# Editing a minibinder against an ArsR/SmtB family regulator

The surface this binder covered was mostly helical, with an oily patch bordered by charged and polar side chains. It belonged to a metalloregulator ArsR/SmtB family transcription factor from Gammaproteobacteria. The binder was a 66-residue miniprotein with three helices and an aspartate-rich loop between the first two. All structures and binding effects described here were computed rather than measured.

Target sequence: MTNKPSLFFKCLSDDTRLQCLMLLCNHESLCVCDLAAAINISQPKVSRHLAQLRSCGLVVDERRGQWVYYALNPLMPGWMSNIIAGLKPVFNKDPGFKQVALRAKCCKKLVDMG

Starting binder: PLPEERKEEVRQQTLEAILEAAADNASDDDDDDDDDGSDAFQSLYWLYTIIANDDELIEALAEAFA

Co-folded model of the target and the binder:
């Protein structure tokens, strides 16, 4: 029962959780460490926000070798994805979110399998 | 294209959903100690103002309320 608009809005009722979601709009997938570094909060806080987004049906997680990645749910109802797409330009104009997005771009780990 | 009467109906339904979400936050135990001072009502009101003023978003929600 994740298709109710009130549940969707409740899931978006936190600024940090919105930033997590908007970062996943800008990238194919991100791990918890990338999100935490970009937003500059602890990994447990990000994990809690991602769990809430997952329970709403907005994100999915996938294990890729030793890493867990999060991405937007490709089966998300179209009206939800349209709302999220409409929010994206509002966030992209915000100076605070611009810094978050820049950090996410720079924080990608290429060789950390050691 | 949606008639103006239908758009107003969807705006009303959106407001009701926003208020329901706000009530759920108030009654739910949102005791995350790591909360950075985020105000759920302020975030929800902000969302409503964006949606109510964008006909494309209103059309998307018309499907959800159908």
């Amino acid at each position: 029962m994740t298709n109710k608009p009130s549940l969707f809005f409740k899931c978006l009722s936190d600024d940090t959780r919105l930033q997590c979601l908007m970062l996943l709009c800008n990238h194919e997938s991100l791990c918890v460490c990338d999100l935490a570094a970009a937003i500059n909060i602890s990994q447990p806080k990000v994990s809690r926000h991602l769990a809430q987004l997952r329970s709403c049906g907005l994100v999915v997680d996938e294990r890729r070798g030793q890493w867990v990645y999060y991405a937007l749910n490709p089966l998300m109802p179209g009206w939800m994805s349209n709302i999220i797409a409409g929010l994206k330009p509002v966030f992209n104009k915000d100076p605070g979110f611009k810094q978050v997005a820049l950090r996410a771009k720079c924080c990608k780990k290429l060789v950390d399998m050691g | 294209p949606l008639p103006e009467e239908r758009k107003e109906e969807v705006r009303q339904q959106t407001l009701e959903a926003i208020l329901e979400a706000a009530a759920d936050n108030a009654s739910d135990d949102d005791d995350d100690d790591d909360d950075d001072g985020s105000d759920a009502f302020q975030s929800l009101y902000w969302l409503y103002t964006i949606i109510a003023n964008d006909d494309e978003l209103i059309e998307a929600l018309a499907e959800a309320f159908a």

Each trial edited the incumbent, meaning the best binder so far, and was compared with it.

## Trial 1: Positions 46 and 47

Changing tryptophan 46 to methionine and leucine 47 to isoleucine, both in helix 2, left predicted binding about level, and neither edit was kept. Trp46 had covered the target's Val90 and Phe91, whereas methionine reached only Phe91. Ile47 retained leucine's contacts with target Leu12 and Leu87 and added Phe9 and Leu18. These hydrophobic gains and losses may have balanced out.

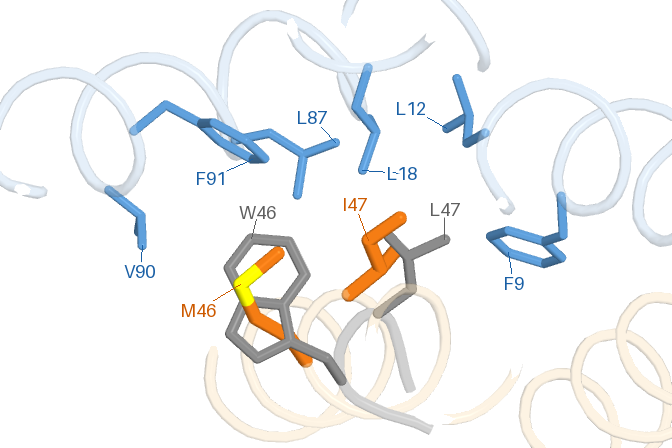
Tryptophan 46 to methionine and leucine 47 to isoleucine near target Phe9, Leu12, Leu87, Val90 and Phe91, with old side chains gray, new ones orange and target residues blue. These views use one predicted model apiece and draw its polar contacts as dashes; the description keeps to bonds found in a majority of the models.

## Trial 2: Position 64

When introduced into helix 3, alanine 64 to leucine impaired predicted binding and was dropped. Alanine had rested against the target's Trp79. Leucine also reached target Pro5, but the binder's Leu61 lost touch with Trp79, suggesting that the extra bulk disturbed a close fit.

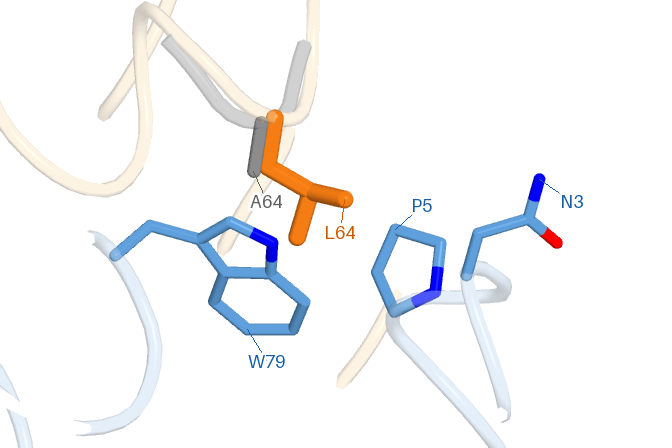
Alanine 64 to leucine, beside target Asn3, Pro5 and Trp79.

## Trial 3: Positions 18, 38 and 64

With isoleucine 18 to phenylalanine, serine 38 to tyrosine and alanine 64 to methionine, the binder was expected to bind far less avidly than the incumbent, which stayed.

In helix 1, Phe18 only grazed the target's Phe9, where isoleucine had sat firmly. In helix 2, Tyr38 leaned on target Asp15 but lost serine's hydrogen bond to its backbone. Met64, like leucine before it, spread from target Trp79 to Pro5. Any of these enlargements could have contributed.

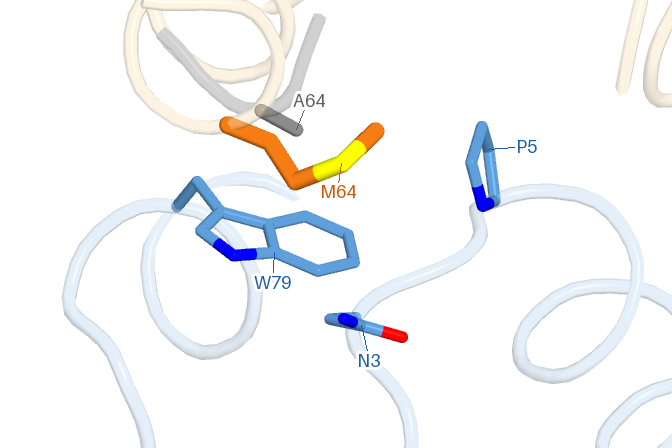
Alanine 64 to methionine, beside target Asn3, Pro5 and Trp79.

## Trial 4: Position 21

Alanine 21 to glutamate was predicted to leave the binder less able to bind, and was discarded. This helix 1 alanine had nestled against target Phe9 and Lys10. Glutamate touched Ser6 and Lys10 instead, forming no salt bridge, while the binder's Ala17, Glu20 and Asp24 each lost a contact. A long, charged side chain probably kept the helix from lying flush.

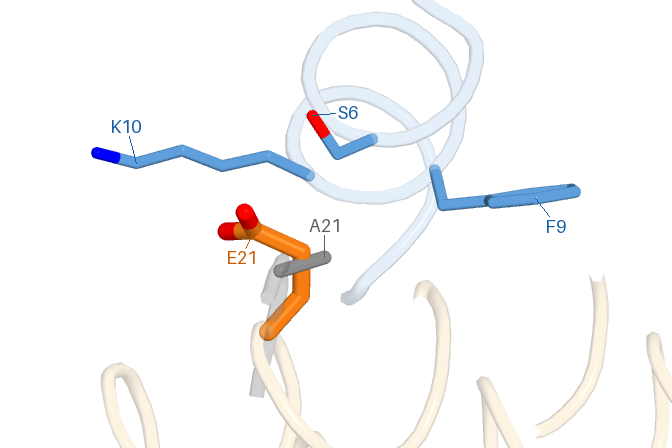
Alanine 21 to glutamate, with target Ser6, Phe9 and Lys10.

## Trial 5: Position 64

Bearing alanine 64 to aspartate, the binder bound far less strongly in the model, so alanine stayed. Aspartate met target Pro5 as well as Trp79, and helix 1 lost contacts with the target's Pro5, Ser6 and Lys10. Bulk had already looked unwelcome here, and a carboxylate between nonpolar rings likely added the cost of shedding water.

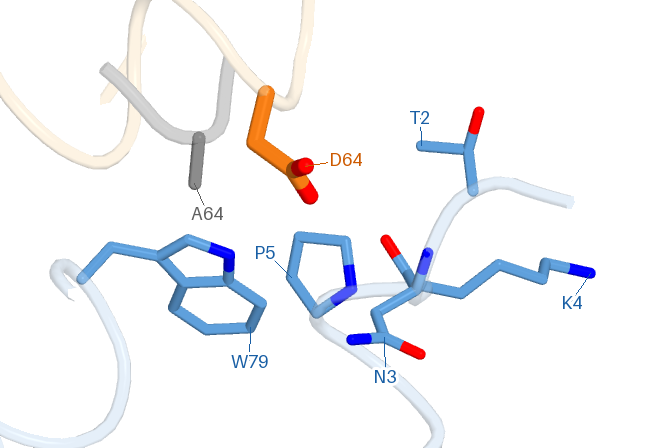
Alanine 64 to aspartate, near target Lys4, Pro5 and Trp79.

## Trial 6: Positions 18 and 51

Isoleucine 18 to leucine and isoleucine 51 to valine together lowered predicted affinity and were not kept. Leu18 still met the target's Phe9, but the shorter Val51, in helix 2, traded Phe9 for target Ile83. The whole binder shifted, gaining contacts around target Ser13 and Asp15 while losing others at Pro5, Ser6 and Lys10.

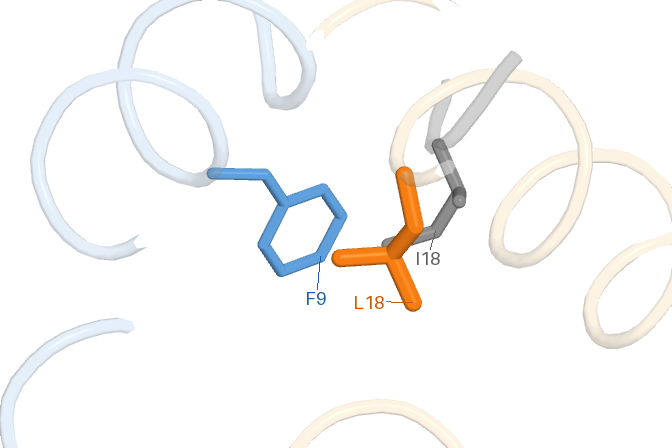
Isoleucine 18 to leucine, next to target Phe9.

## Trial 7: Position 18

Introduced alone, isoleucine 18 to leucine also impaired predicted binding, and the incumbent stood. Both side chains touched target Phe9, yet helix 1 again lost contacts with the target's Pro5, Ser6 and Lys10. Since leucine and isoleucine are isomers, shape was the likely issue: isoleucine's branch near the backbone may have seated the helix better than either leucine or phenylalanine could.

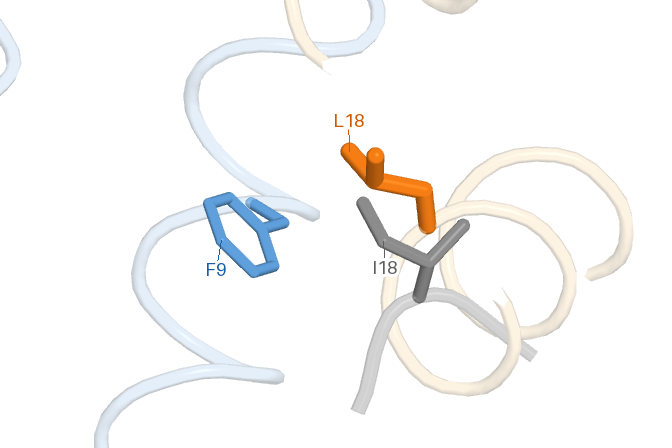
Isoleucine 18 to leucine as a lone edit, with target Phe9.

## Trial 8: Positions 20, 44 and 61

The binder with glutamate 20 to arginine, leucine 44 to phenylalanine and leucine 61 to alanine was expected to bind far less avidly, and was set aside.

In helix 1, Arg20 gave up glutamate's contact with target Ser6. In helix 2, Phe44 kept target Ser13 but lost Phe9. In helix 3, Leu61 had spanned the target's Phe9, Trp79 and Ile83, whereas alanine only brushed Ile83. Stripping cover from the oily patch plausibly hurt, though no edit was tested separately.

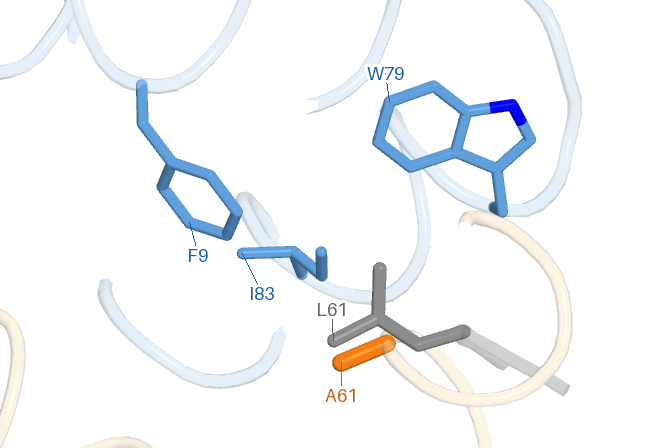
Leucine 61 to alanine, facing target Phe9, Trp79 and Ile83.

## Trial 9: Positions 25, 40 and 43

Asparagine 25 to alanine, alanine 40 to isoleucine and serine 43 to asparagine were predicted to leave the binder better able to bind. This became the incumbent.

Ala25, in helix 1, lost asparagine's hydrogen bond to target Ser13 and most of its contact with Lys10. In helix 2, Ile40 only skimmed target Ser13, as alanine had. Asn43 kept serine's hydrogen bond to target Asp15 and added one to the Ser13 backbone. Its longer amide may have suited this polar rim, although the credit belonged to the edits as a set.

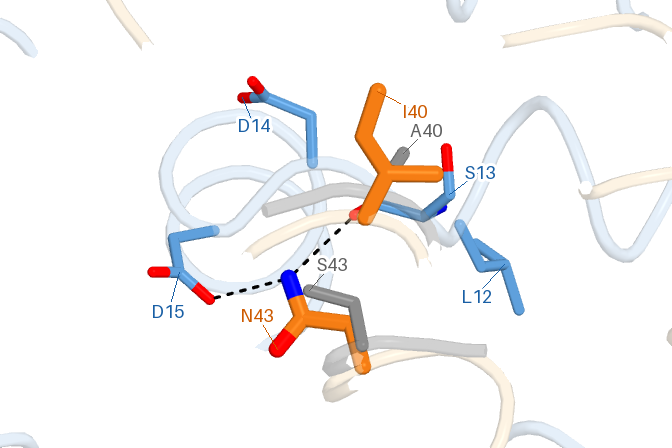
Serine 43 to asparagine and alanine 40 to isoleucine, beside target Leu12, Ser13, Asp14 and Asp15.

## Trial 10: Position 61

Bearing leucine 61 to methionine, the binder bound more strongly in the model, and the edit was carried forward. Methionine preserved leucine's contacts with target Phe9, Trp79 and Ile83 and extended to Pro5, while the binder's Ala60 gained Ile83. A flexible, unbranched chain probably filled this hydrophobic hollow more completely than leucine or alanine.

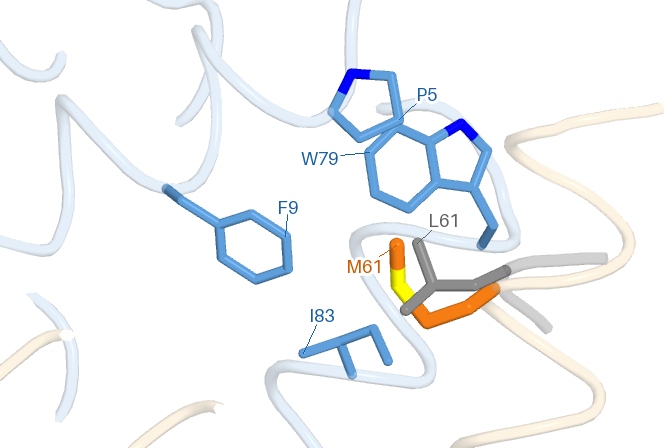
Leucine 61 to methionine, among target Pro5, Phe9, Trp79 and Ile83.

## Trial 11: Positions 21, 25 and 34

Predicted affinity fell with alanine 21 to glutamate, alanine 25 to arginine and aspartate 34 to tyrosine, so none was kept. Ala21 had touched target Ser6, Phe9 and Lys10, but glutamate held only Lys10. Arg25 made little contact, much like alanine, and in the loop Tyr34 exchanged a faint touch on target Lys45 for one on Asp14. Glu21 was the leading suspect, having been unfavorable alone.

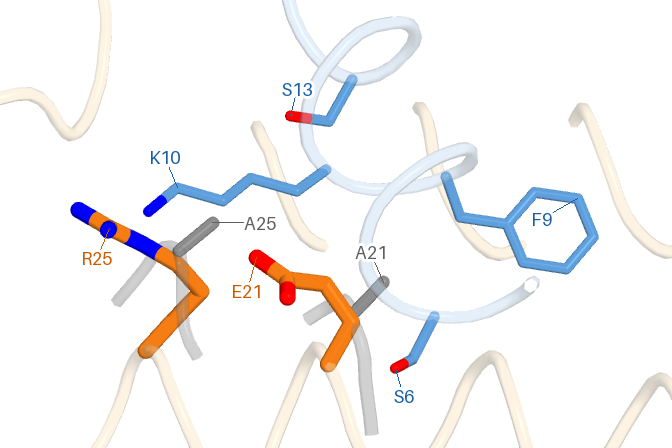
Alanine 21 to glutamate and alanine 25 to arginine, with target Ser6, Phe9, Lys10 and Ser13.

## Trial 12: Positions 28 and 31

Introducing aspartate 28 to glutamate and aspartate 31 to glycine had little effect on predicted binding, and the incumbent remained. At the end of helix 1, Glu28 maintained the salt bridge to target Lys10 and also lay against it, suggesting that either acid could serve. Loop position 31 had no lasting contact before or after.

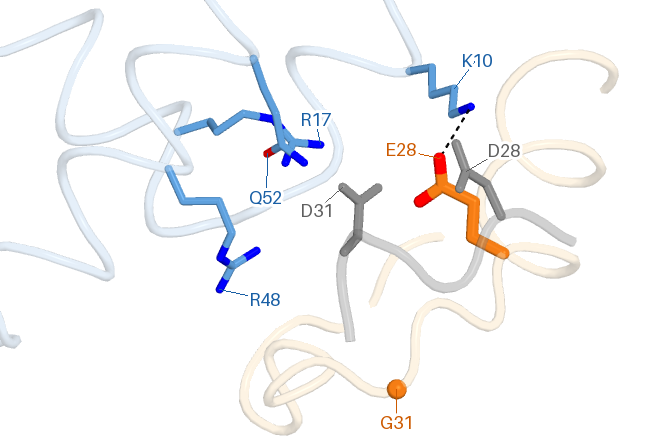
Aspartate 28 to glutamate and aspartate 31 to glycine, with target Lys10, Arg17, Arg48 and Gln52.

## Trial 13: Positions 31, 38 and 47

With aspartate 31 to glycine, serine 38 to glycine and leucine 47 to isoleucine, the binder was expected to bind about as avidly as the incumbent, and did not replace it.

Gly31 again stayed clear of the target. Gly38 lost serine's hydrogen bonds to target Asp14 and the Asp15 backbone, and the binder's Asn43 lost its bond to Asp15. Ile47 added target Phe9 to Leu12 and Leu87. Either those polar bonds were worth little or the added packing offset them.

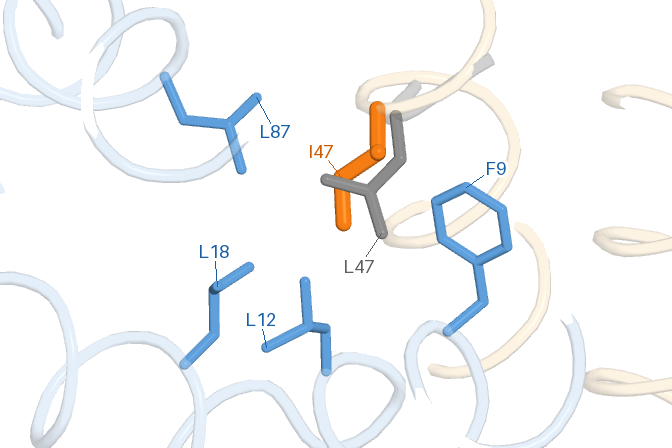
Leucine 47 to isoleucine, among target Phe9, Leu12, Leu18 and Leu87.

## Trial 14: Positions 1 and 39

Proline 1 to glycine and aspartate 39 to arginine were predicted to make the binder better able to bind, giving a new incumbent.

The N-terminal residue never engaged the target. In helix 2, Asp39 had lacked a regular partner, but arginine formed a salt bridge with target Asp15. In the binder's loop, Asp32 gained a salt bridge to target Arg48, and Asp35 a hydrogen bond to the Asp15 backbone. Removing an acid near the target's acidic rim may have mattered as much as the new pairings, though neither edit was isolated.

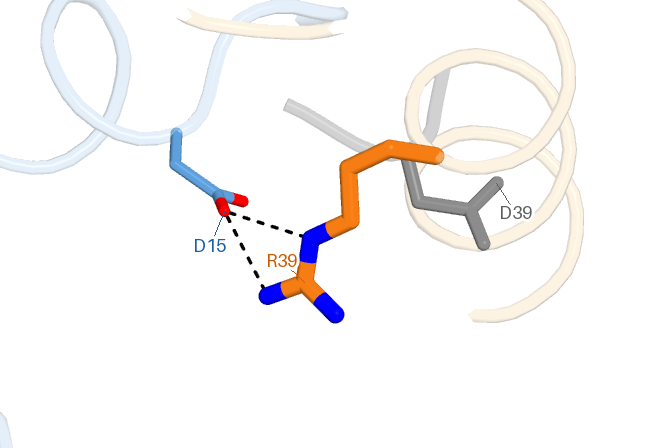
Aspartate 39 to arginine, opposite target Asp15.

## Trial 15: Positions 23, 28 and 47

Bearing alanine 23 to arginine, aspartate 28 to glutamate and leucine 47 to isoleucine, the binder had roughly unchanged predicted strength, and the edits were left behind. Position 23, in helix 1, stayed out of the interface, and Glu28 preserved the bridge to target Lys10. Ile47 kept target Leu12 and exchanged Leu87 for Phe9 and Leu18, apparently an even trade between oily neighbors.

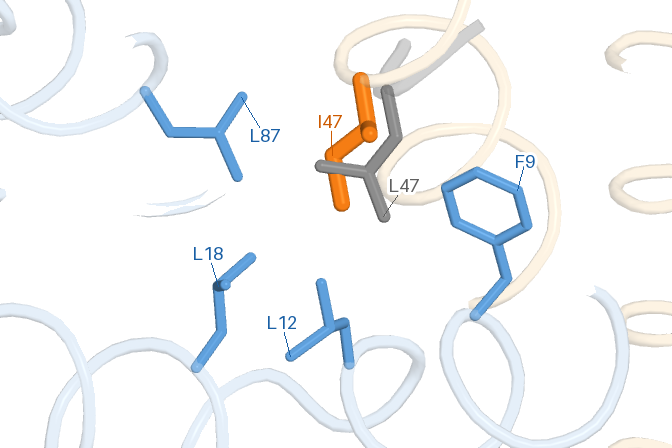
Leucine 47 to isoleucine, with target Phe9, Leu12, Leu18 and Leu87.

## Trial 16: Positions 17 and 57

Alanine 17 to glutamate and leucine 57 to lysine reduced predicted affinity and were dropped. In helix 1, Glu17 kept alanine's contacts with target Pro5, Ser6 and Phe9 and added a hydrogen bond to the Ser6 backbone. In helix 3, Lys57 still touched target Ile83 but swapped Gly86 for Asn82, while the binder's Ile50 lost target Leu87 and Val90. A charge at position 57 may have loosened this hydrophobic edge, but Glu17 could not be cleared.

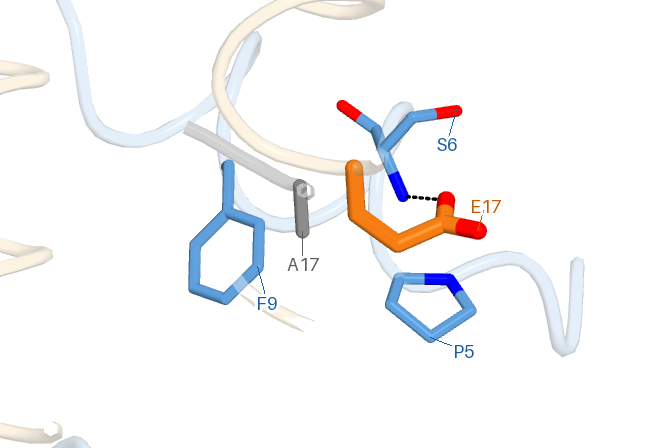
Alanine 17 to glutamate, against target Pro5, Ser6 and Phe9.

## Trial 17: Positions 34, 47 and 50

When introduced together, aspartate 34 to leucine, leucine 47 to glutamate and isoleucine 50 to tyrosine severely impaired predicted binding, and the incumbent stayed.

The variant could not be placed reliably on the target, so its contacts were unknown. Asp34 had formed a salt bridge with target Lys45 and a hydrogen bond with His49. In helix 2, Leu47 and Ile50 had together covered target Leu12, Leu87 and Val90. Putting a charge and a bulky ring into that oily area was a plausible cause, as was losing the loop's polar contacts.

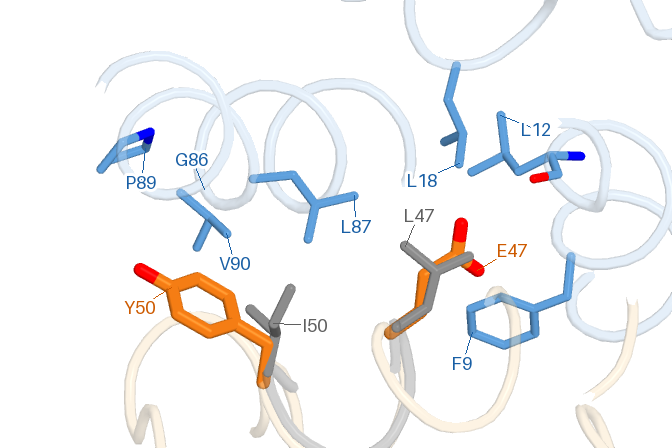
Leucine 47 to glutamate and isoleucine 50 to tyrosine, with target Phe9, Leu12, Leu87 and Val90.

## Trial 18: Positions 17 and 39

The binder with alanine 17 to lysine and arginine 39 to glutamine was expected to bind about as avidly as the incumbent, which was retained. Lys17 preserved the contacts with target Pro5, Ser6 and Phe9, so this site seemed to have room for a long chain. Gln39 lost the salt bridge and hardly reached target Asp15. Unless lysine compensated, avoiding an acid at position 39 may have counted for more than the bridge itself.

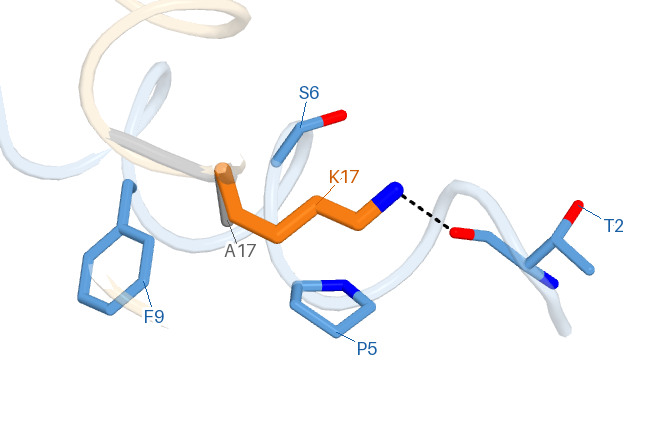
Alanine 17 to lysine, near target Thr2, Pro5, Ser6 and Phe9.

## Trial 19: Positions 30 and 53

Aspartate 30 to proline and asparagine 53 to glutamate were predicted to leave the binder about as able to bind, and were not adopted. Neither the loop site nor the helix 2 site engaged the target, before or after. The binder's Asp32 lost some contact with target Arg48, and Asp35 lost both a hydrogen bond and a charge repulsion at target Asp15, perhaps cancelling out.

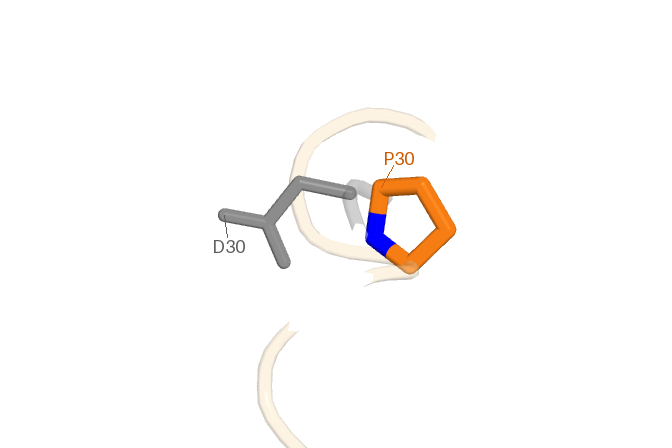
Aspartate 30 to proline, with no target residue near enough to be drawn.

## What this target wants from a binder

The best design was the incumbent from trial 14, predicted to bind far better than the start and with a confidently modelled interface. It carried proline 1 to glycine, asparagine 25 to alanine, aspartate 39 to arginine, alanine 40 to isoleucine, serine 43 to asparagine and leucine 61 to methionine.

Final binder: GLPEERKEEVRQQTLEAILEAAADAASDDDDDDDDDGSRIFQNLYWLYTIIANDDELIEAMAEAFA

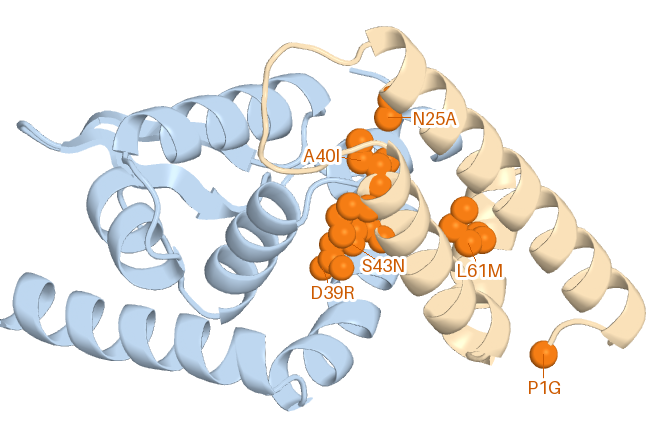
The final complex, with the target pale blue, the binder pale orange and side chains that differ from the start as orange spheres.

The predictions favor close hydrophobic cover of the target's Phe9 and the surrounding Pro5, Leu12, Trp79, Ile83, Leu87 and Val90. The binder's Ile18, Leu44, Trp46, Leu47, Ile50, Ile51, Leu57 and Met61 supplied most of it. Single edits support methionine at 61, isoleucine at 18 and small alanines at 21 and 64, while position 47 appears to accept leucine or isoleucine.

Around the rim, the predictions favor an acid at binder position 28 for target Lys10, with loop acids facing Lys45 and Arg48. With less certainty, since these edits came in groups, they favor asparagine at 43 for target Ser13 and Asp15, and arginine or glutamine at 39.

They argue against glutamate at 21, bulk or charge at 64 and, more tentatively, charges at 47 or 57 or thinner cover over target Phe9. Touching more of the target did not by itself improve predicted binding; the side chain also had to fit without unseating its neighbors.